The target was Immunity protein 50 of a polymorphic toxin system from Lachnotalea glycerini, possibly one domain of it.

Target sequence: MYEWFDNGFVINNIFENQNIFIGSEVDNINYRPLSGIVTMEILTKCDVINPPKKWEKWDFVTVNIELAGIEEFNAKTNSGKMVLNEIVISKEDEQYILEITGKDKSNIICKFVIGRVHNLIPMVYKPEWERYESSLI

Starting nanobody, numbered sequentially along the chain: QVQLVESGGGLVQPGGSLRLSCAASGFTFSKADMNWYRQVPGQGLEWVTSIDSDGDIEYADSVKGRFTVSRDNPKSTVSLQMNSLKPEDTGVYYCMAVDLENGGAMHWGQGTQVTVSS

This is the structural model for those sequences.
């Protein structure tokens, strides 16, 4: 399912065969043209199957991903939250093409060589700030 | 940037021993829980052992008495001494850190191959 990551087993260990993108928020998108890297945060509410011992309670998990070898990056965003409705991944000429579409019709298209999971962080909602913070801070 | 680099894997006969090492950088090692996992061919990822930031140790039943985990905080390393190895111990061994100063973030190494075969 996550063959476009060089370490996709990380996602399978925590979430098994769940699609961590559908229904998730995408935030903190960073494109570095000179390095050929896009990073983004995927805020998923998918069930956590194999949590680390000290992950006690959380509202969602932030999965920090990197897409490397960027050939093309296109983003159309609307105001507000980008909640993903659709994900399409394909492979062409040894490159992956990712298209993610938000419910607000925001759209991101990337052509890249390989993805990598950097980390996964359990998060809790702080109602007084309308923000999420790490559950272990 | 966070790095976890495993080493010490290889080919060994049944009953033999290997010592794995994991060198960590980019986070406060002394405030991380360290873990060893293995991916057995044709199976999912299996937890092997943990040594938490306070030095508390746990082992999977399948390795208890044969494997010993240790950590060296000044050198930012965790080690796994594997004795009395069996063919069933064959797999890719991964180091994983739960970085308590960074919200419990999970960091994973790239793994080292252990093969137990005559």

All structures and binding effects described here were predicted by computer, not measured at the bench.

## Trial 1: Positions 104 and 106

Swapping glycine 104 to lysine and methionine 106 to phenylalanine, both in the binder's CDR3, was expected to reduce affinity sharply. Gly104 had made a backbone hydrogen bond to the target's Trp55. Met106 had rested against the target's Ile14, Pro52 and Trp55, with a backbone-to-backbone hydrogen bond to its Leu120. The variant had no reliable binding pose, perhaps because either larger side chain crowded this close fit.

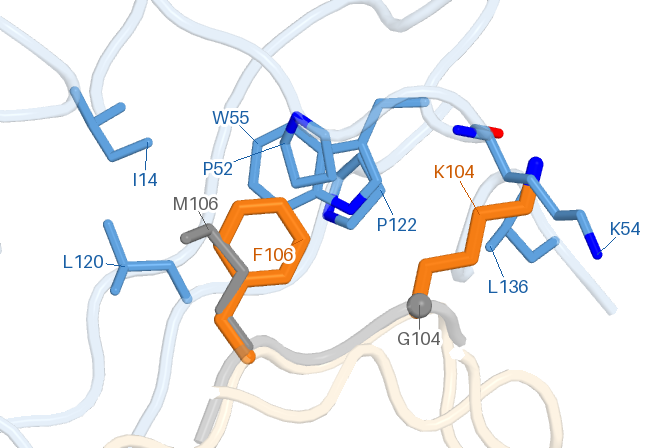
Lys104 and Phe106 are overlaid on the earlier pose near target Ile14, Trp55 and Leu120, with old side chains gray, new ones orange and target residues blue. Dashes in these pictures mark polar contacts in a single prediction; the text follows the consensus of the predictions, so the two can differ.

## Trial 2: Positions 52 and 104

With aspartate 52 to asparagine in CDR2 and glycine 104 to serine, the binder underperformed badly in silico and could not be placed with confidence. Asp52 had only grazed the target's Lys54, though its charge may have helped. Serine is small, but even it could have disturbed the backbone shape that let Gly104 bond to the target's Trp55.

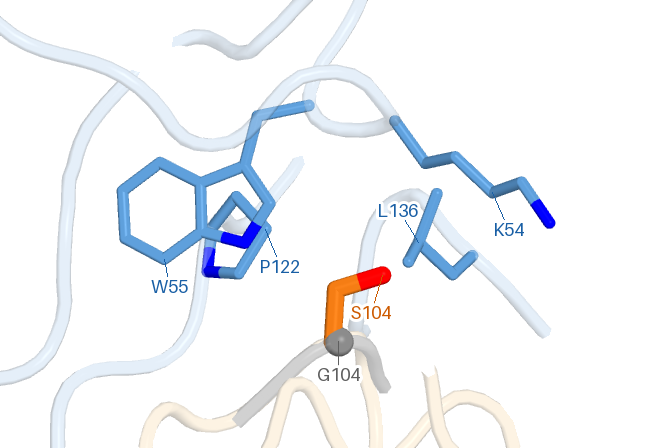
The glycine 104 to serine swap is overlaid on the earlier pose near target Lys54, Trp55 and Pro122.

## Trial 3: Positions 103 and 104

Glycine 103 to leucine and glycine 104 to threonine were together expected to reduce affinity greatly. Gly103 had lightly brushed the target's Ile121, Pro122, Ser134 and Leu136. Despite those largely hydrophobic neighbors, adding leucine and threonine left no credible pose. Glycine can adopt backbone angles unfavorable to other residues, and CDR3 may have depended on that freedom.

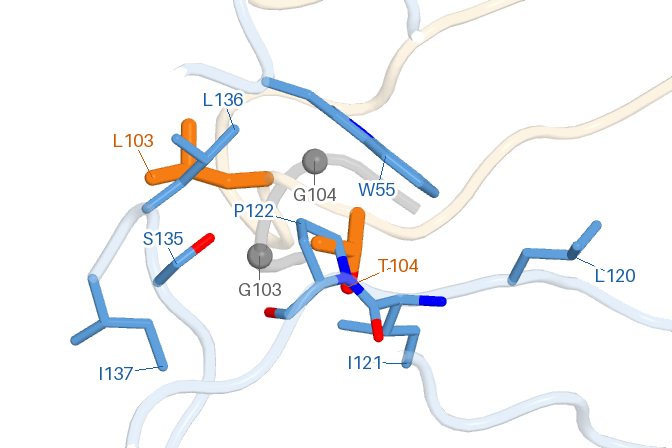
Leu103 and Thr104 are superimposed on the earlier pose near target Trp55, Ile121, Pro122 and Leu136.

## Trial 4: Positions 100 and 103

A variant carrying leucine 100 to methionine and glycine 103 to tyrosine underperformed by a wide margin in silico. Leu100, in CDR3, had lain against the target's Lys54, and the new complex was too uncertain to show whether methionine did likewise. Binding was predicted to suffer even with Gly104 intact, possibly because a ring at 103 distorted the loop.

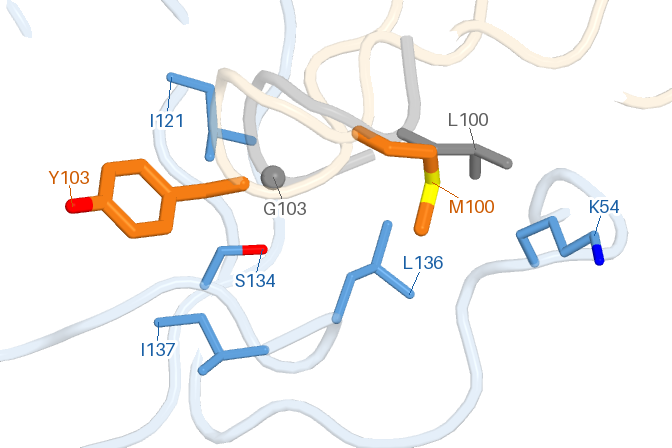
Met100 and Tyr103 appear with target Lys54, Ile121, Ser134 and Leu136.

## Trial 5: Positions 52 and 100

Changing aspartate 52 to glutamate and leucine 100 to isoleucine was expected to enhance affinity. Where Asp52 had hardly reached the target's Lys54, the longer Glu52 formed salt bridges with both Lys53 and Lys54. Ile100 kept leucine's contact with that same Lys54. The charge pairing offered a plausible explanation, but neither swap was tested alone. Both entered the parent sequence, the best design so far.

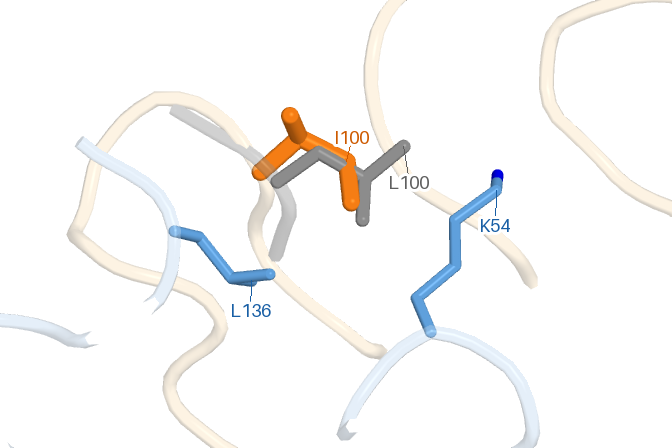
The leucine 100 to isoleucine swap is shown beside target Lys54 and Leu136.

## Trial 6: Positions 103 and 104

Glycine 103 to phenylalanine, paired with glycine 104 to isoleucine, underperformed the new parent severely in silico. In that parent, the two glycines had made backbone hydrogen bonds to the target's Ser134 and Trp55, respectively. No dependable pose remained, suggesting that bulky side chains kept the loop's backbone from settling there.

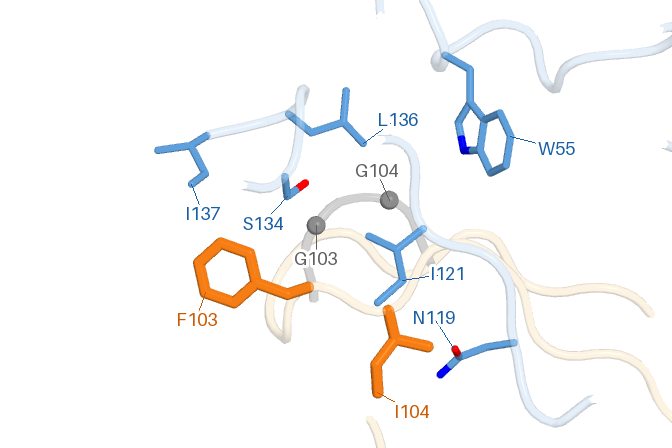
Phe103 and Ile104 are laid over the earlier pose near target Trp55, Ile121, Ser134 and Leu136.

## Trial 7: Positions 52 and 104

The swaps glutamate 52 to leucine and glycine 104 to valine were expected to reduce affinity substantially. Leucine could not supply Glu52's salt bridges to the target's Lys53 and Lys54, while valine put a branched side chain where the backbone had bonded to the target's Trp55. Either could have accounted for the lack of a convincing pose.

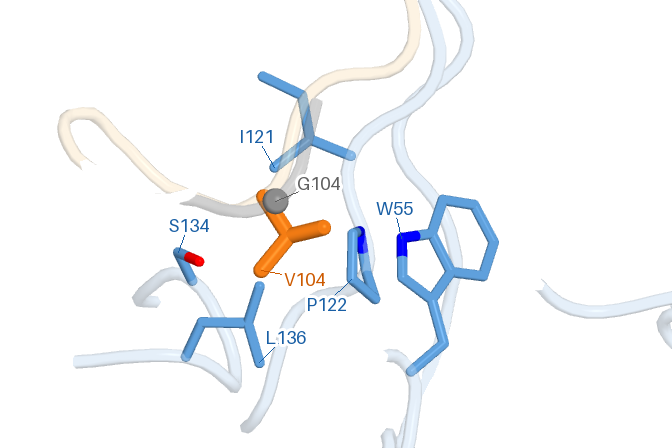
The glycine 104 to valine swap is overlaid on the earlier pose near target Trp55, Pro122 and Leu136.

## Trial 8: Positions 104 and 105

After glycine 104 to asparagine and alanine 105 to aspartate, the design heavily underperformed in silico, with its placement unresolved. Ala105 had nestled against the target's Asn119 and Ile121, where a partly buried charge would probably be costly. Asparagine can often mimic glycine's backbone angles, but it did not preserve the fit in this pairing.

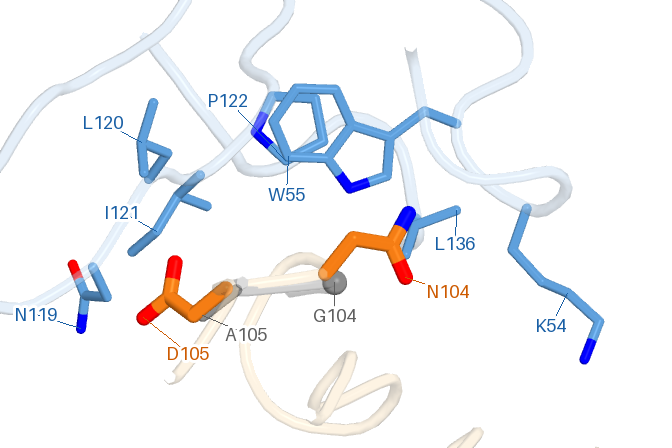
Asn104 and Asp105 are superimposed on the earlier pose near target Trp55, Asn119 and Ile121.

## Trial 9: Positions 104 and 106

Combining glycine 104 to phenylalanine with methionine 106 to isoleucine was expected to reduce affinity steeply. Met106 had sat among the target's Ile14, Pro52, Trp55 and Leu120, and the shorter, branched isoleucine may have fitted that hydrophobic site poorly. With Gly104 also replaced and no trustworthy pose, the two effects could not be separated.

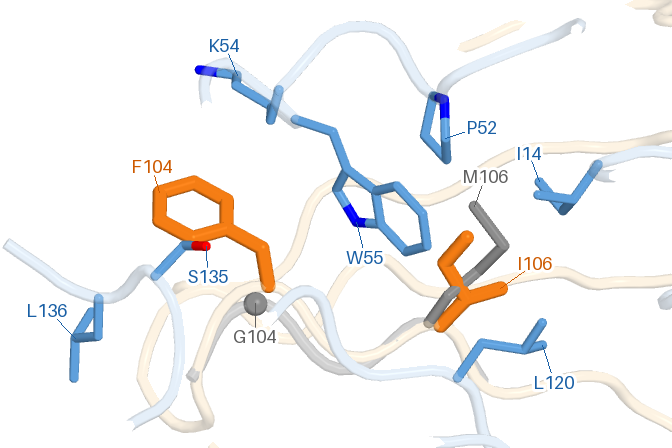
Phe104 and Ile106 are drawn with target Ile14, Pro52, Trp55 and Leu120.

## Trial 10: Positions 98 and 107

With valine 98 to isoleucine and histidine 107 to threonine, both in CDR3, the binder outperformed the parent sequence in silico. Ile98 retained valine's contact with the target's Pro52, and its extra carbon may have improved the fit. His107 had leaned on the target's Asn119, whereas Thr107 only skimmed that residue and His118. Elsewhere, the binder's Gln110 gained a contact with the target's Arg116. Both swaps were carried forward, their separate contributions unknown.

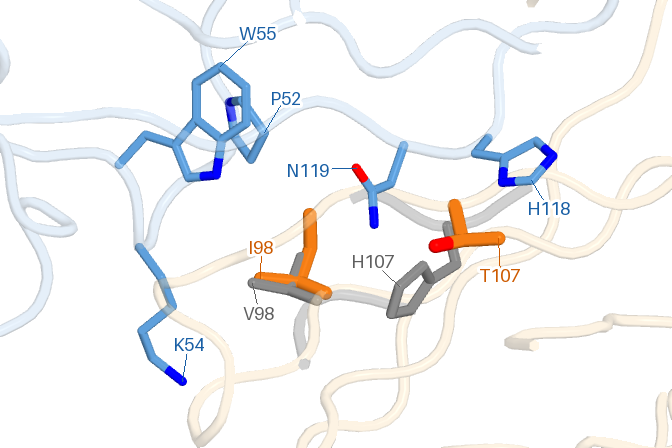
Ile98 and Thr107 are shown with target Pro52, Trp55, His118 and Asn119.

## Trial 11: Positions 103 and 104

Glycine 103 to aspartate together with glycine 104 to isoleucine was expected to reduce affinity markedly against the updated parent. The binder lost any well-defined pose. An acid at 103 proved no more successful than phenylalanine had been alongside Ile104, consistent with a need for glycine at one or both positions as the loop passed the target's Trp55 and Ile121.

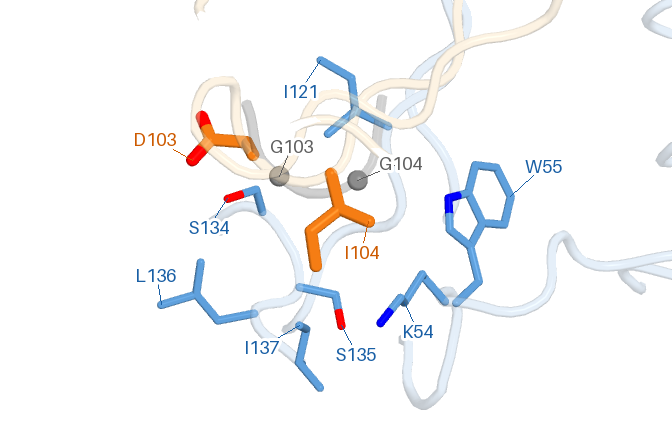
Asp103 and Ile104 appear with target Trp55, Ile121, Ser134 and Leu136.

## Trial 12: Positions 56 and 102

The pair aspartate 56 to tyrosine, in CDR2, and asparagine 102 to threonine, in CDR3, greatly underperformed in silico. Asp56 had made only glancing contact with the target's Lys53, and Asn102 with its Ile121. Such light contacts did not explain why the pose became unreliable, although lost negative charge or altered loop shape might have.

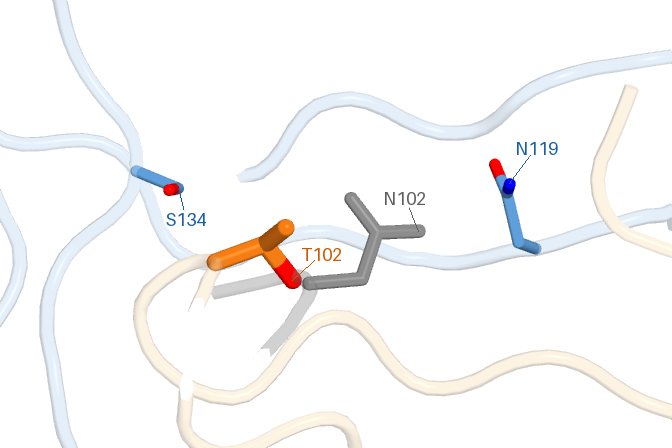
The asparagine 102 to threonine swap is drawn with target Asn119 and Ser134.

## Trial 13: Positions 33 and 106

Swapping aspartate 33 to glutamate, in CDR1, and methionine 106 to isoleucine was expected to reduce affinity drastically. Asp33 had formed a salt bridge with the target's Lys54, and Met106 had occupied the hydrophobic site by the target's Trp55. Both swaps preserved chemical character, yet no secure pose emerged, so exact length or shape probably mattered at one site or both.

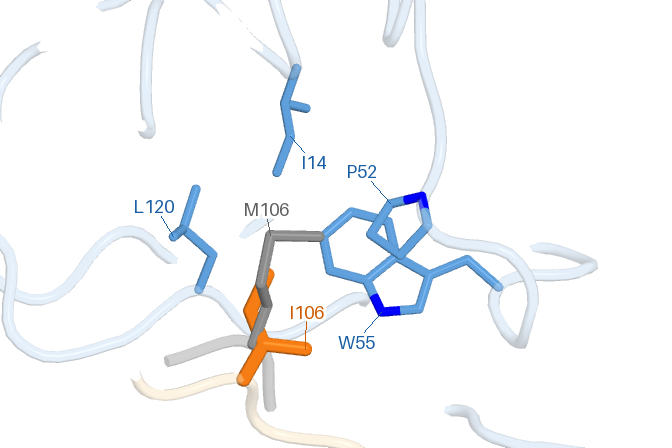
The methionine 106 to isoleucine swap is shown among target Ile14, Pro52, Trp55 and Leu120.

## Trial 14: Positions 58 and 102

Glutamate 58 to isoleucine, in CDR2, with asparagine 102 to aspartate strongly underperformed in silico, leaving the binder's position uncertain. Glu58 had been only marginally in contact with the target's Lys53 in this parent, though the two had formed a salt bridge in the starting design. Removing that acid, or placing one near the target's hydrophobic Ile121, may have been responsible.

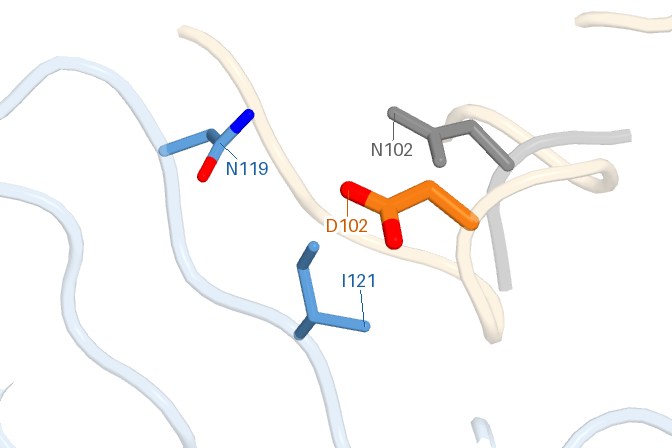
The asparagine 102 to aspartate swap is overlaid on the earlier pose near target Asn119 and Ile121.

## Trial 15: Positions 58 and 105

Changing glutamate 58 to tryptophan and alanine 105 to leucine was expected to reduce affinity considerably, and no persuasive pose was found. An acid near the target's Lys53 was again removed. Ala105 had sat against the target's Ile121, and since neither aspartate nor leucine had succeeded in its place, space there may have been limited.

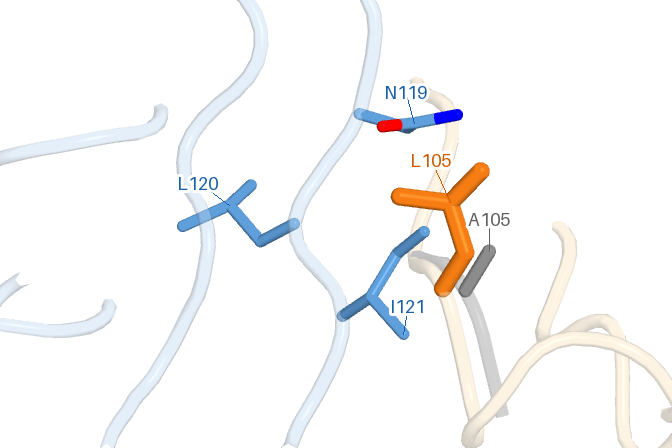
The alanine 105 to leucine swap is laid over the earlier pose near target Asn119, Leu120 and Ile121.

## Trial 16: Positions 102 and 103

A design with asparagine 102 to valine and glycine 103 to arginine underperformed dramatically in silico. Val102 stayed at the fringe, brushing the target's Ile121 and Ser134. Where glycine had made only faint contacts, Arg103 formed a salt bridge with the target's Glu133, lay against its Ser134 and made a backbone hydrogen bond to that serine. The binder's Trp108 also gained a backbone hydrogen bond to the target's Arg116. These gains did not explain the outcome, and loop strain may have outweighed them.

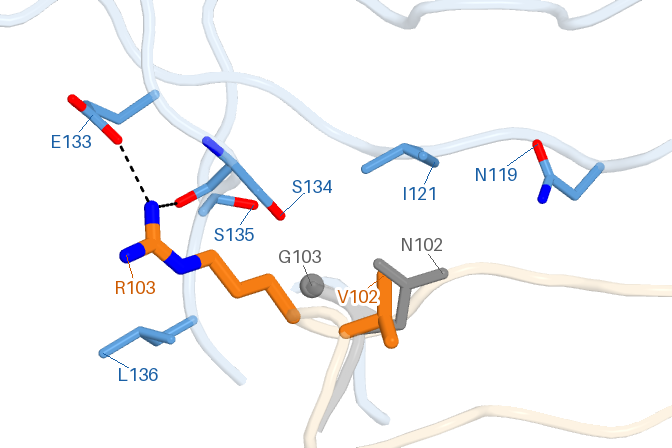
Val102 and Arg103 are shown with target Ile121, Glu133, Ser134 and Leu136.

## Trial 17: Positions 52 and 101

Glutamate 52 to aspartate and glutamate 101 to glycine were jointly expected to enhance affinity, and both were kept. Returning to Asp52 gave up a salt bridge with the target's Lys53, while CDR3 position 101 had no lasting target contact before or after. The contacts therefore did not account for the gain. Glycine may have eased the loop into place, but its effect was not isolated.

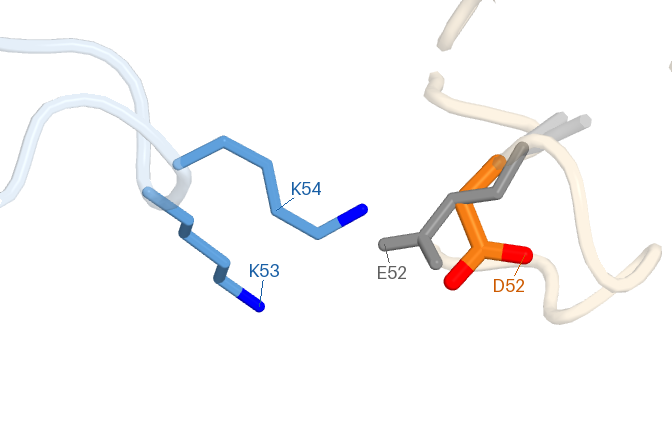
The glutamate 52 to aspartate swap is drawn with target Lys53 and Lys54.

## The resulting design

The design from trial 17 was the best overall. It far outperformed the starting nanobody in silico, with a moderately confident predicted interface. It differed from the start by Ile98, Ile100, Gly101 and Thr107, all in CDR3.

Final sequence: QVQLVESGGGLVQPGGSLRLSCAASGFTFSKADMNWYRQVPGQGLEWVTSIDSDGDIEYADSVKGRFTVSRDNPKSTVSLQMNSLKPEDTGVYYCMAIDIGNGGAMTWGQGTQVTVSS

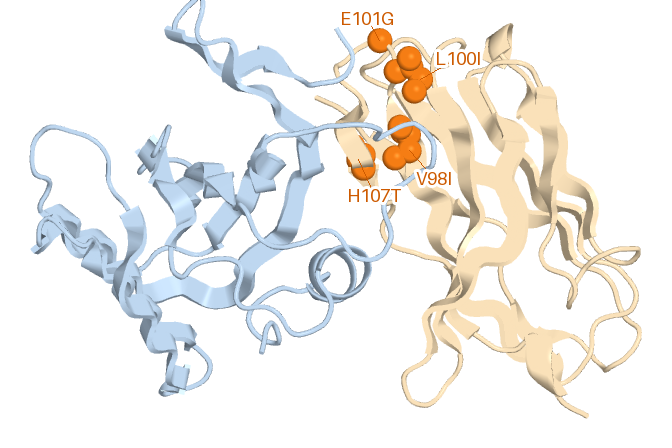
The whole final complex shows the target in pale blue, the binder in pale orange and the side chains that differ from the start as orange spheres.

## What the target favored

The predictions favored a CDR3 that laid its backbone against the target, with Gly104 bonding to the target's Trp55 and Met106 to its Leu120. The unbranched methionine side chain fitted among those two residues and the target's Ile14 and Pro52. Around it, the binder did best with a small Ala105 against the target's Ile121, and with aliphatic Ile98 and Ile100 against the target's Pro52 and Lys54, respectively.

On either side, the binder's acidic Asp33 and Glu58 paired with the target's Lys54 and Lys53, respectively, while its hydrophobic and aromatic framework residues Leu45, Tyr94 and Trp108 covered the target's helical patch of Phe9, Val10 and Asn13. Those framework residues were never varied. A salt bridge from binder position 52 proved dispensable.

Because every trial combined two swaps, the cautions remained inferences. The predictions argued most consistently against any side chain at binder positions 103 and 104, and also against replacing Asn102 or Met106, enlarging Ala105, or removing acids near the target's two lysines. They favored modest adjustments around a preserved Asn102-to-Met106 segment over larger side chains reaching for extra contacts.